A binder for this site on glutaredoxin from a Thermoprotei archaeon faces a mixed chemical problem. The largely helical surface sets bulky tryptophans and tyrosines among acidic side chains, so an antibody has to cover greasy rings without stranding charges away from water.

Target sequence: MPSVSRIYIKIKGDGGYWYQTVRDWILYIKDLLEEEYSIEVSLIEDKSRDDMPEVYINDKFVFKGVPGEEGYLIELLKKELDNMFSRGVRKDQLGHQ

Starting antibody Fv: VH: EVQLQQSGTVLARPGASVKMSCEASGYNFTEGFTHWLKKRPGQGLEWIGTIAPGLGEISYNQRFKGKAKLTAVTSTSTAYMELSSLTNEDSAVYYCTRPSEERPRPLLMGYWGQGTTLTVSS VL: DIQMTQTTSSLSASLGDRVTISCRASQDIYRLLTWYQQKPDGTVKLLIYYAKKLQSGVPSRFSGSGSGTDYSLTISNLEQEDVANYFCQQNFRLPATFGGGTKLEIK

Co-folded model of the target and the binder:
């Protein structure tokens, strides 16, 4: 099997209800992201913060709080993943080459 | 055991307002979402809105803005929905719901109240 | 808004049958689809979430499938207690939206 990039999603928070909500949400959609981007996703938990959950991808901040629905969570994560893998680059931008 | 106990049947005249309640027990009310749904006979369910007391957030379906007002009293673990300027179109069964504890996804309607029937007639 | 369509409004089947109820979304909902059962007395149970995951306490004769825009609920080995209205809900985007339901009767 060819090797795939490993991406780390970190969640920081207090380990309480809202933290667990966002964590479990990420775990539910993990396989969708792995398939779409051909990656392996590892979740890192950091329960040292007494605040609402914060989510990072490879140590880059993505969002804080609890998204209103899973679709918005998916969009927030995909926006960052698209940037990392140069997805969403318009063809006319490449046409300058 | 998670329970959602809704207030009783309401008979109302057009133009009036009604406030119905949804009393929660068996979970931490501030650690959840409470959803309100409308069911008319022969029609599918409609999502009215959601209140999350622990987040201080309220979301409305645009179709119900100005019609419905959601509030909550955390000391009594009770969510309220007020419907104003009632018409025949507001005659329905109204449900409060909340997410399942097994998988805390905010739009999963895991627990349902028994429903409050509202009849608006002249 | 994401529209959810159940084109079959009622089904009649025999005890022991296998039935399939369809639900279509107006756009990709990333398998964020939930199936509910509403009994004749009005009580509602969550059956299936994330398109195919069985809720705790729900009999294994219930199953879900699908992806993208097309989803289905299958009930195998029908029992009398399965007389109910079955409806889908997308939980991908606000506003949450529901299918119109499929009433299942035993003939």
């Amino acid at each position: 099997m060819p090797s795939v990039s490993r991406i780390y999603i970190k969640i920081k928070g207090d380990g309480g209800y809202w933290y667990q909500t966002v964590r479990d949400w990420i775990l539910y959609i993990k396989d969708l992201l792995e398939e779409e981007y051909s990656i392996e996703v590892s979740l890192i938990e950091d329960k040292s913060r007494d605040d609402m959950p914060e989510v990072y991808i490879n140590d880059k901040f993505v969002f804080k709080g609890v998204p209103g629905e899973e679709g918005y969570l998916i969009e927030l994560l995909k926006k960052e993943l698209d940037n990392m893998f140069s997805r969403g680059v318009r063809k006319d931008q490449l046409g300058h080459q | 055991e998670v329970q959602l106990q809704q207030s009783g049947t309401v008979l109302a005249r057009p133009g009036a307002s009604v406030k119905m309640s949804c009393e929660a027990s068996g979970y931490n009310f501030t650690e959840g979402f409470t959803h309100w749904l409308k069911k008319r006979p022969g029609q599918g369910l409609e999502w009215i809105g959601t209140i999350a007391p622990g987040l201080g957030e309220i979301s409305y379906n645009q179709r119900f803005k100005g019609k419905a007002k959601l509030t909550a009293v955390t000391s009594t673990s009770t969510a309220y929905m007020e419907l104003s300027s009632l018409t025949n179109e507001d005659s329905a069964v109204y449900y409060c719901t909340r997410p399942s504890e097994e998988r805390p996804r905010p739009l999963l309607m895991g627990y349902w109240g028994q429903g409050t029937t509202l009849t608006v007639s002249s | 808004d994401i529209q959810m369509t159940q084109t079959t409004s009622s089904l009649s089947a025999s005890l022991g049958d296998r039935v399939t109820i369809s639900c279509r979304a107006s756009q990709d909902i990333y398998r964020l689809l939930t199936w509910y059962q509403q009994k004749p007395d009005g009580t509602v149970k969550l059956l299936i979430y994330y398109a195919k995951k069985l809720q705790s306490g729900v009999p294994s004769r219930f199953s879900g499938s699908g992806s993208g825009t097309d989803y289905s609920l299958t009930i195998s080995n029908l029992e009398q207690e399965d007389v109910a209205n079955y409806f889908c809900q997308q939980n991908f985007r606000l506003p949450a939206t529901f299918g119109g339901g499929t009433k299942l009767e035993i003939k």

Residues are numbered sequentially along each chain, not by an antibody convention. Every structure and every effect on binding described here comes from computation, with no experiment behind it.

In the starting model, heavy-chain E31, F33, L55, P104 and P106 cover the patch formed by target Y17, W18, T21 and W25. The light chain lies across target Y28, L32 and the stretch from E69 to E75. Salt bridges join heavy-chain R105 to target E70, light-chain R31 to target D31, and light-chain R93 to target E75. This design is the first baseline, meaning the best design so far, from which each mutant is made and against which it is judged.

## Light-chain Y49I, Y50S and F92L

The mutant with light-chain Y49I, Y50S and F92L is predicted to bind worse, so the baseline stays. Framework residue Y49 has no stable contact to lose, but light-chain Y50 rests on target Y28, and light-chain F92 lies against target G71 and I74 with a backbone hydrogen bond to G71. The mutant cannot be placed reliably on the target. Lost aromatic packing is a plausible cause, though no single edit can be blamed.

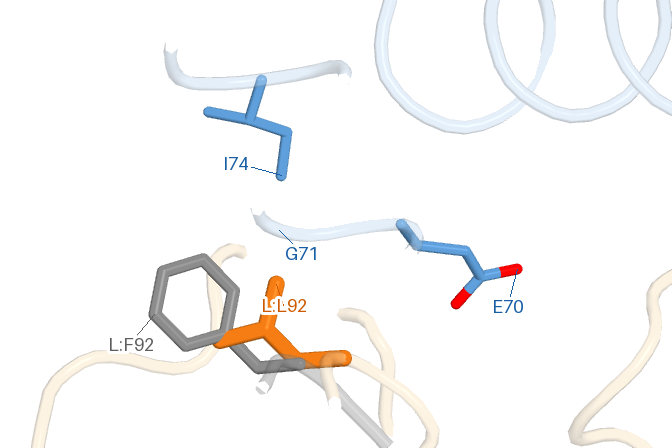
Light-chain F92L beside target E70, G71 and I74, with the old side chain gray, the new one orange and target residues blue. Dashes in these pictures mark polar contacts in a single prediction; the text counts only contacts that most of the models share.

## Heavy-chain G32M and light-chain N91D

Pairing heavy-chain G32M with light-chain N91D also gives worse predicted binding. In the baseline, the glycine only grazes target Y17 and W18, and the asparagine grazes target E70. The new pose is uncertain, so the reasons are guesses: methionine may crowd the rings, and aspartate may repel the glutamate.

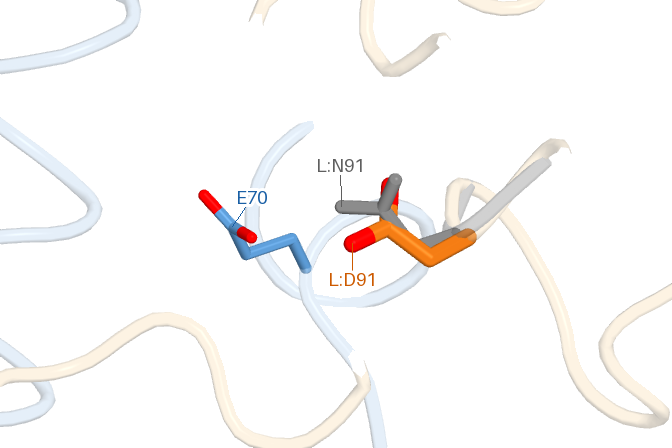
Light-chain N91D next to target E70.

## Light-chain L32Y

On its own, light-chain L32Y is predicted to bind worse. The leucine, in CDR-L1, sits against target E70, while the tyrosine version yields no dependable pose. A longer, rigid ring may simply not fit the space that leucine fills.

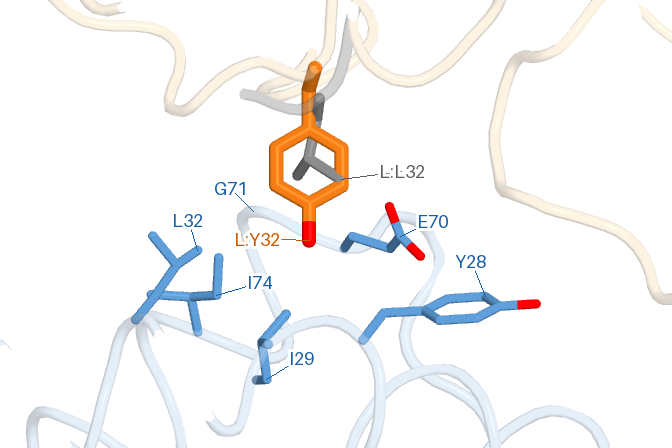
Light-chain L32Y among target Y28, I29, L32, E70, G71 and I74.

## Heavy-chain G32R and R98W, light-chain R31D

Heavy-chain G32R and R98W together with light-chain R31D make predicted binding far worse. Both heavy-chain positions originally just brush target Y17, whereas light-chain R31 forms a salt bridge with target D31 and leans on target L32. The mutant's contacts are unresolved. Turning that salt bridge into a meeting of like charges probably hurts, but the added heavy-chain bulk could contribute too.

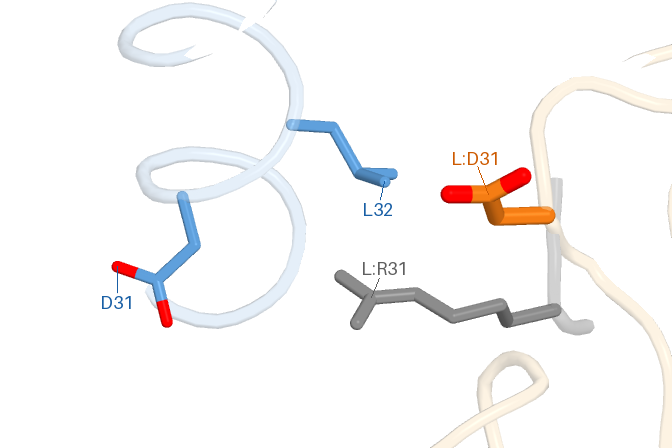
Light-chain R31D with target D31 and L32.

## Heavy-chain P104R and L107N

With heavy-chain P104R and L107N, both in CDR-H3, the antibody is predicted to bind far better, and this mutant becomes the baseline. The arginine retains the proline's packing on target Y17 and T21 and also reaches target Q20, touching it and forming a hydrogen bond. The old leucine hardly meets target E69, but the asparagine hydrogen-bonds to target E69 and E70 and lies against W25.

An amide can donate hydrogen bonds to carboxylates where leucine offers none, which likely suits this acidic loop. Neighbours also engage: heavy-chain G32 gains a backbone hydrogen bond to target Y17, heavy-chain F33 meets target G68, and heavy-chain P106 meets target W18. The credit belongs to the pair of edits.

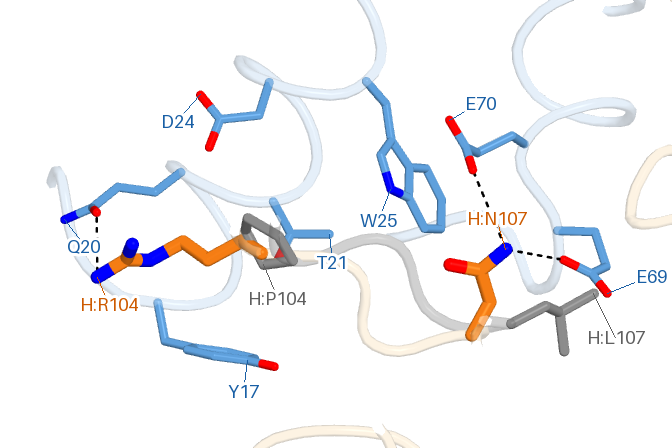
Heavy-chain P104R and L107N with target Y17, Q20, T21, D24, W25, E69 and E70.

## Light-chain Y30K

The single edit light-chain Y30K is predicted to bind far worse than the new baseline. This CDR-L1 tyrosine covers target L32 and I74 and now hydrogen-bonds to target K78. No trustworthy pose emerges with lysine, which presumably covers the hydrophobic pair poorly and brings a positive charge near the target's own lysine.

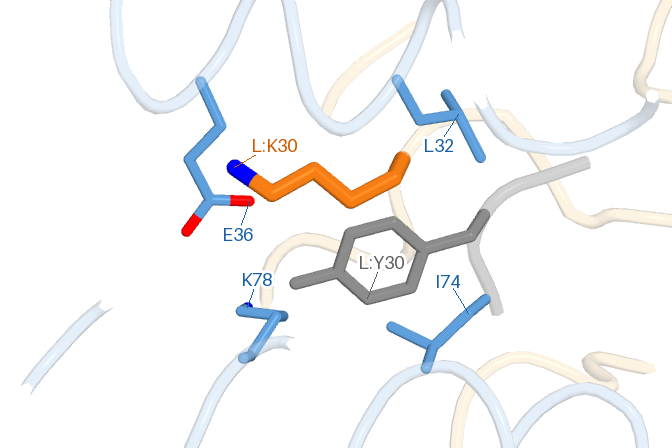
Light-chain Y30K near target L32, E36, I74 and K78.

## Heavy-chain L55F and light-chain Y50M

Combining heavy-chain L55F with light-chain Y50M leaves predicted binding far worse. The CDR-H2 leucine nestles against target W18, M52 and V66, but phenylalanine holds no lasting contact. The methionine stays on target Y28, with a backbone hydrogen bond, yet gives up the tyrosine's packing and hydrogen bond with target E70.

The whole pose shifts. Heavy-chain R105 gains a salt bridge to target E70, while heavy-chain E31, G32 and F33 lose contacts with target Y17 and W18. Either edit might drive the movement.

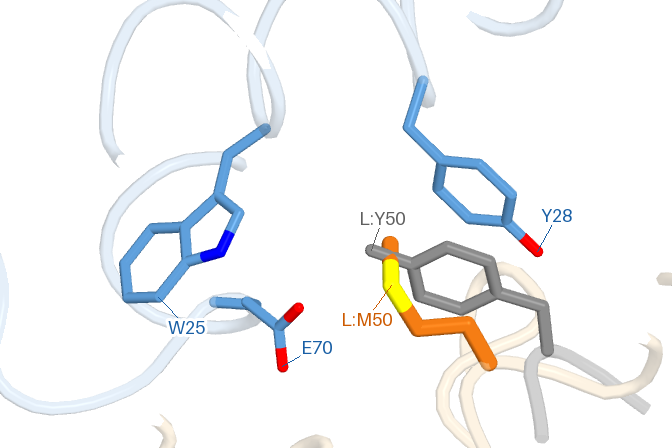
Light-chain Y50M with target W25, Y28 and E70.

## Heavy-chain E101P

Heavy-chain E101P is predicted to bind better and joins the baseline. Neither residue makes a steady contact with the target, so contacts do not explain the gain. Proline may stiffen CDR-H3 in a useful shape, or removing a negative charge may ease the approach to an acidic surface.

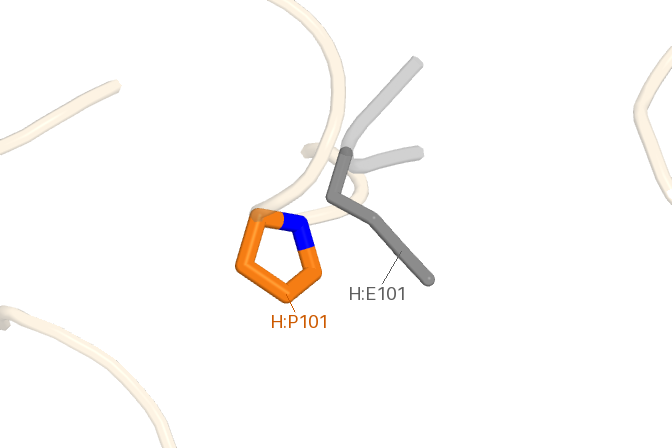
Heavy-chain E101P, with no target residue close enough to draw.

## Heavy-chain G32S and light-chain R93E

The mutant carrying heavy-chain G32S and light-chain R93E is predicted to bind far worse. In the baseline, the glycine's backbone hydrogen-bonds to target Y17, and the arginine lies on target Y72 while pairing with E75. The mutant has no reliable pose. Charge reversal opposite that glutamate is a likely cost, although serine could also disturb the close approach to the target.

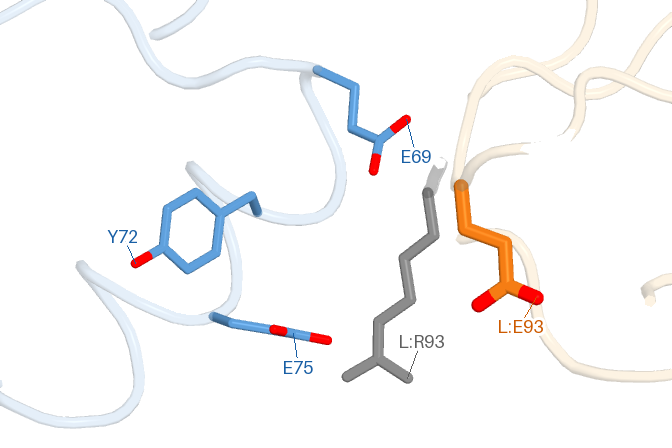
Light-chain R93E beside target E69, Y72 and E75.

## Heavy-chain R104T and light-chain R93I

Predicted binding is far worse with heavy-chain R104T and light-chain R93I. In the current baseline, heavy-chain R104 hydrogen-bonds to target Q20 and forms a salt bridge with D24, despite the like charge of target R23 nearby. Threonine scarcely reaches that aspartate. The isoleucine likewise only skims target E69 and E75, and light-chain R31 loses a hydrogen bond to target Y28. Short, neutral side chains seem to lack the reach and charge for these acids, though the two effects are not separated.

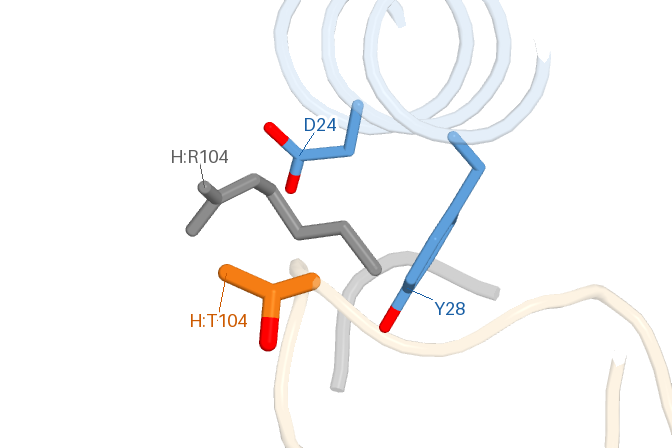
Heavy-chain R104T near target D24 and Y28, with the old binder laid onto the new pose.

## Heavy-chain E31D and R105K, light-chain F92I

Heavy-chain E31D and R105K plus light-chain F92I produce a mutant predicted to bind far worse. The aspartate still touches target Y17, as the glutamate does. The lysine, however, drops the arginine's salt bridge, by now with target D24, and the isoleucine stays on target G71 without the backbone hydrogen bond. Heavy-chain R104 also lets go of target Q20. Some new packing appears elsewhere, but apparently not enough: preserving charge or hydrophobicity does not guarantee the same geometry.

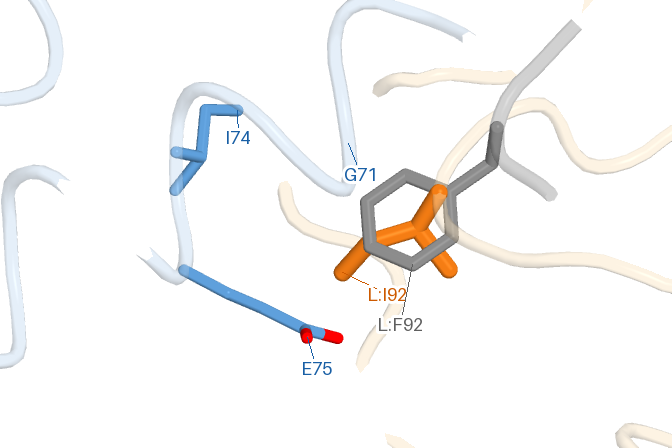
Light-chain F92I with target G71, I74 and E75.

## Heavy-chain P106A

Alone, heavy-chain P106A makes predicted binding far worse. The proline fits among target Y17, W18, T21 and W25, whereas alanine makes only glancing contact with target W25 and E70. Next door, heavy-chain N107 loses its hold on target E69. In this baseline, the proline ring probably both fills the aromatic patch and positions the loop.

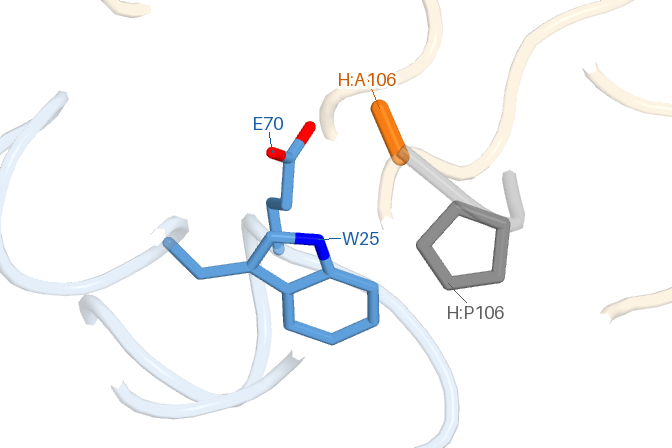
Heavy-chain P106A near target W25 and E70, with the old binder laid onto the new pose.

## Heavy-chain E31G, R104P and N107L

The heavy-chain trio E31G, R104P and N107L is predicted to bind far worse. Glycine all but abandons the glutamate's contact with target Y17. Proline returns to target Y17 and T21 without the arginine's bonds to Q20 and D24, and leucine keeps none of the asparagine's contacts with target W25, E69 and E70. This agrees with the earlier gain from the CDR-H3 pair, although E31G keeps it from being a clean reversal.

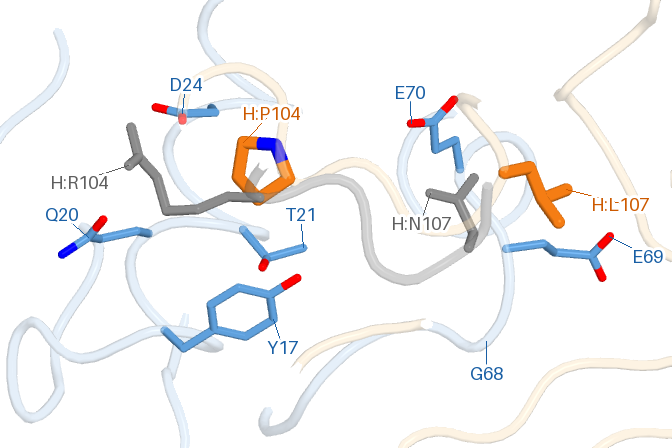
Heavy-chain R104P and N107L with target Y17, Q20, T21, D24, G68, E69 and E70.

## Heavy-chain L55V

With only heavy-chain L55V, the antibody is predicted to bind far worse. Valine loses the leucine's packing on target W18, M52 and V66, and heavy-chain G32 and P106 lose contacts with target Y17. Since the larger phenylalanine also fails to hold this patch in an earlier double mutant, leucine's particular shape seems to matter more than hydrophobicity alone.

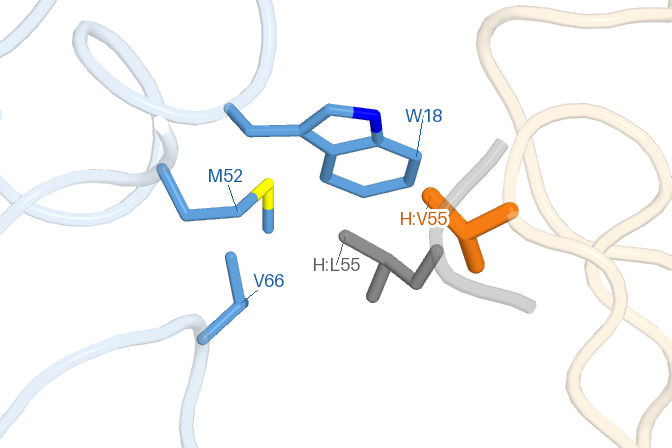
Heavy-chain L55V beside target W18, M52 and V66.

## Heavy-chain F33W and P106A, light-chain F92Y

The mutant with heavy-chain F33W and P106A and light-chain F92Y is predicted to bind better, and all three edits are kept. Where heavy-chain F33 touches target W18, tryptophan spreads across W18, W25, V66 and G68. Light-chain Y92 preserves the backbone hydrogen bond with target G71 and adds packing and a hydrogen bond to target E75.

Heavy-chain A106 now rests on target Y17 and W18, though without the proline's contacts to T21 and W25. Because P106A alone is so costly, its partners probably compensate, perhaps with the tryptophan taking over at target W25. Their individual shares remain unknown.

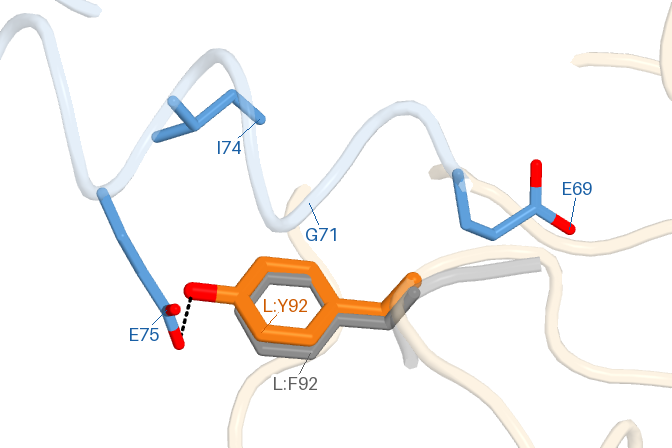
Light-chain F92Y with target E69, G71, I74 and E75.

## The overall best design

This last mutant is the best overall, with a confidently modelled interface, and is predicted to bind far better than the start. It carries heavy-chain F33W, E101P, P104R, P106A and L107N, plus light-chain F92Y.

Final sequence: VH: EVQLQQSGTVLARPGASVKMSCEASGYNFTEGWTHWLKKRPGQGLEWIGTIAPGLGEISYNQRFKGKAKLTAVTSTSTAYMELSSLTNEDSAVYYCTRPSPERRRANLMGYWGQGTTLTVSS VL: DIQMTQTTSSLSASLGDRVTISCRASQDIYRLLTWYQQKPDGTVKLLIYYAKKLQSGVPSRFSGSGSGTDYSLTISNLEQEDVANYFCQQNYRLPATFGGGTKLEIK

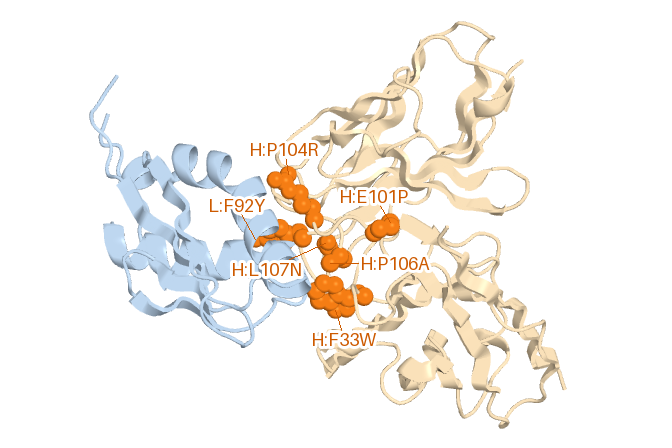
The whole final complex, with the target pale blue, the binder pale orange and side chains that differ from the start as orange spheres.

## What this target wants

Around target Y17, W18 and W25, the predictions favor closely fitted packing: heavy-chain W33 and L55, with G32 supplying a backbone hydrogen bond. Heavy-chain 106 prefers proline to alanine unless other edits compensate. At target E69 and E70, they favor a hydrogen-bond donor, heavy-chain N107, introduced alongside R104, although that arginine has no steady contact in the final model. Proline at heavy-chain 101 appears to help indirectly.

On the light chain, the favored pattern is tyrosines that both pack and hydrogen-bond at 30, 50 and 92, leucine at 32, and arginines at 31 and 93 facing target D31 and E75. The predictions argue against placing acids opposite the target's acids, shortening the salt-bridging arginines, removing the contacting aromatic rings, or resizing well-fitted leucines. The warnings are firmest for heavy-chain L55 and light-chain Y30 and L32, where single edits isolate the effect.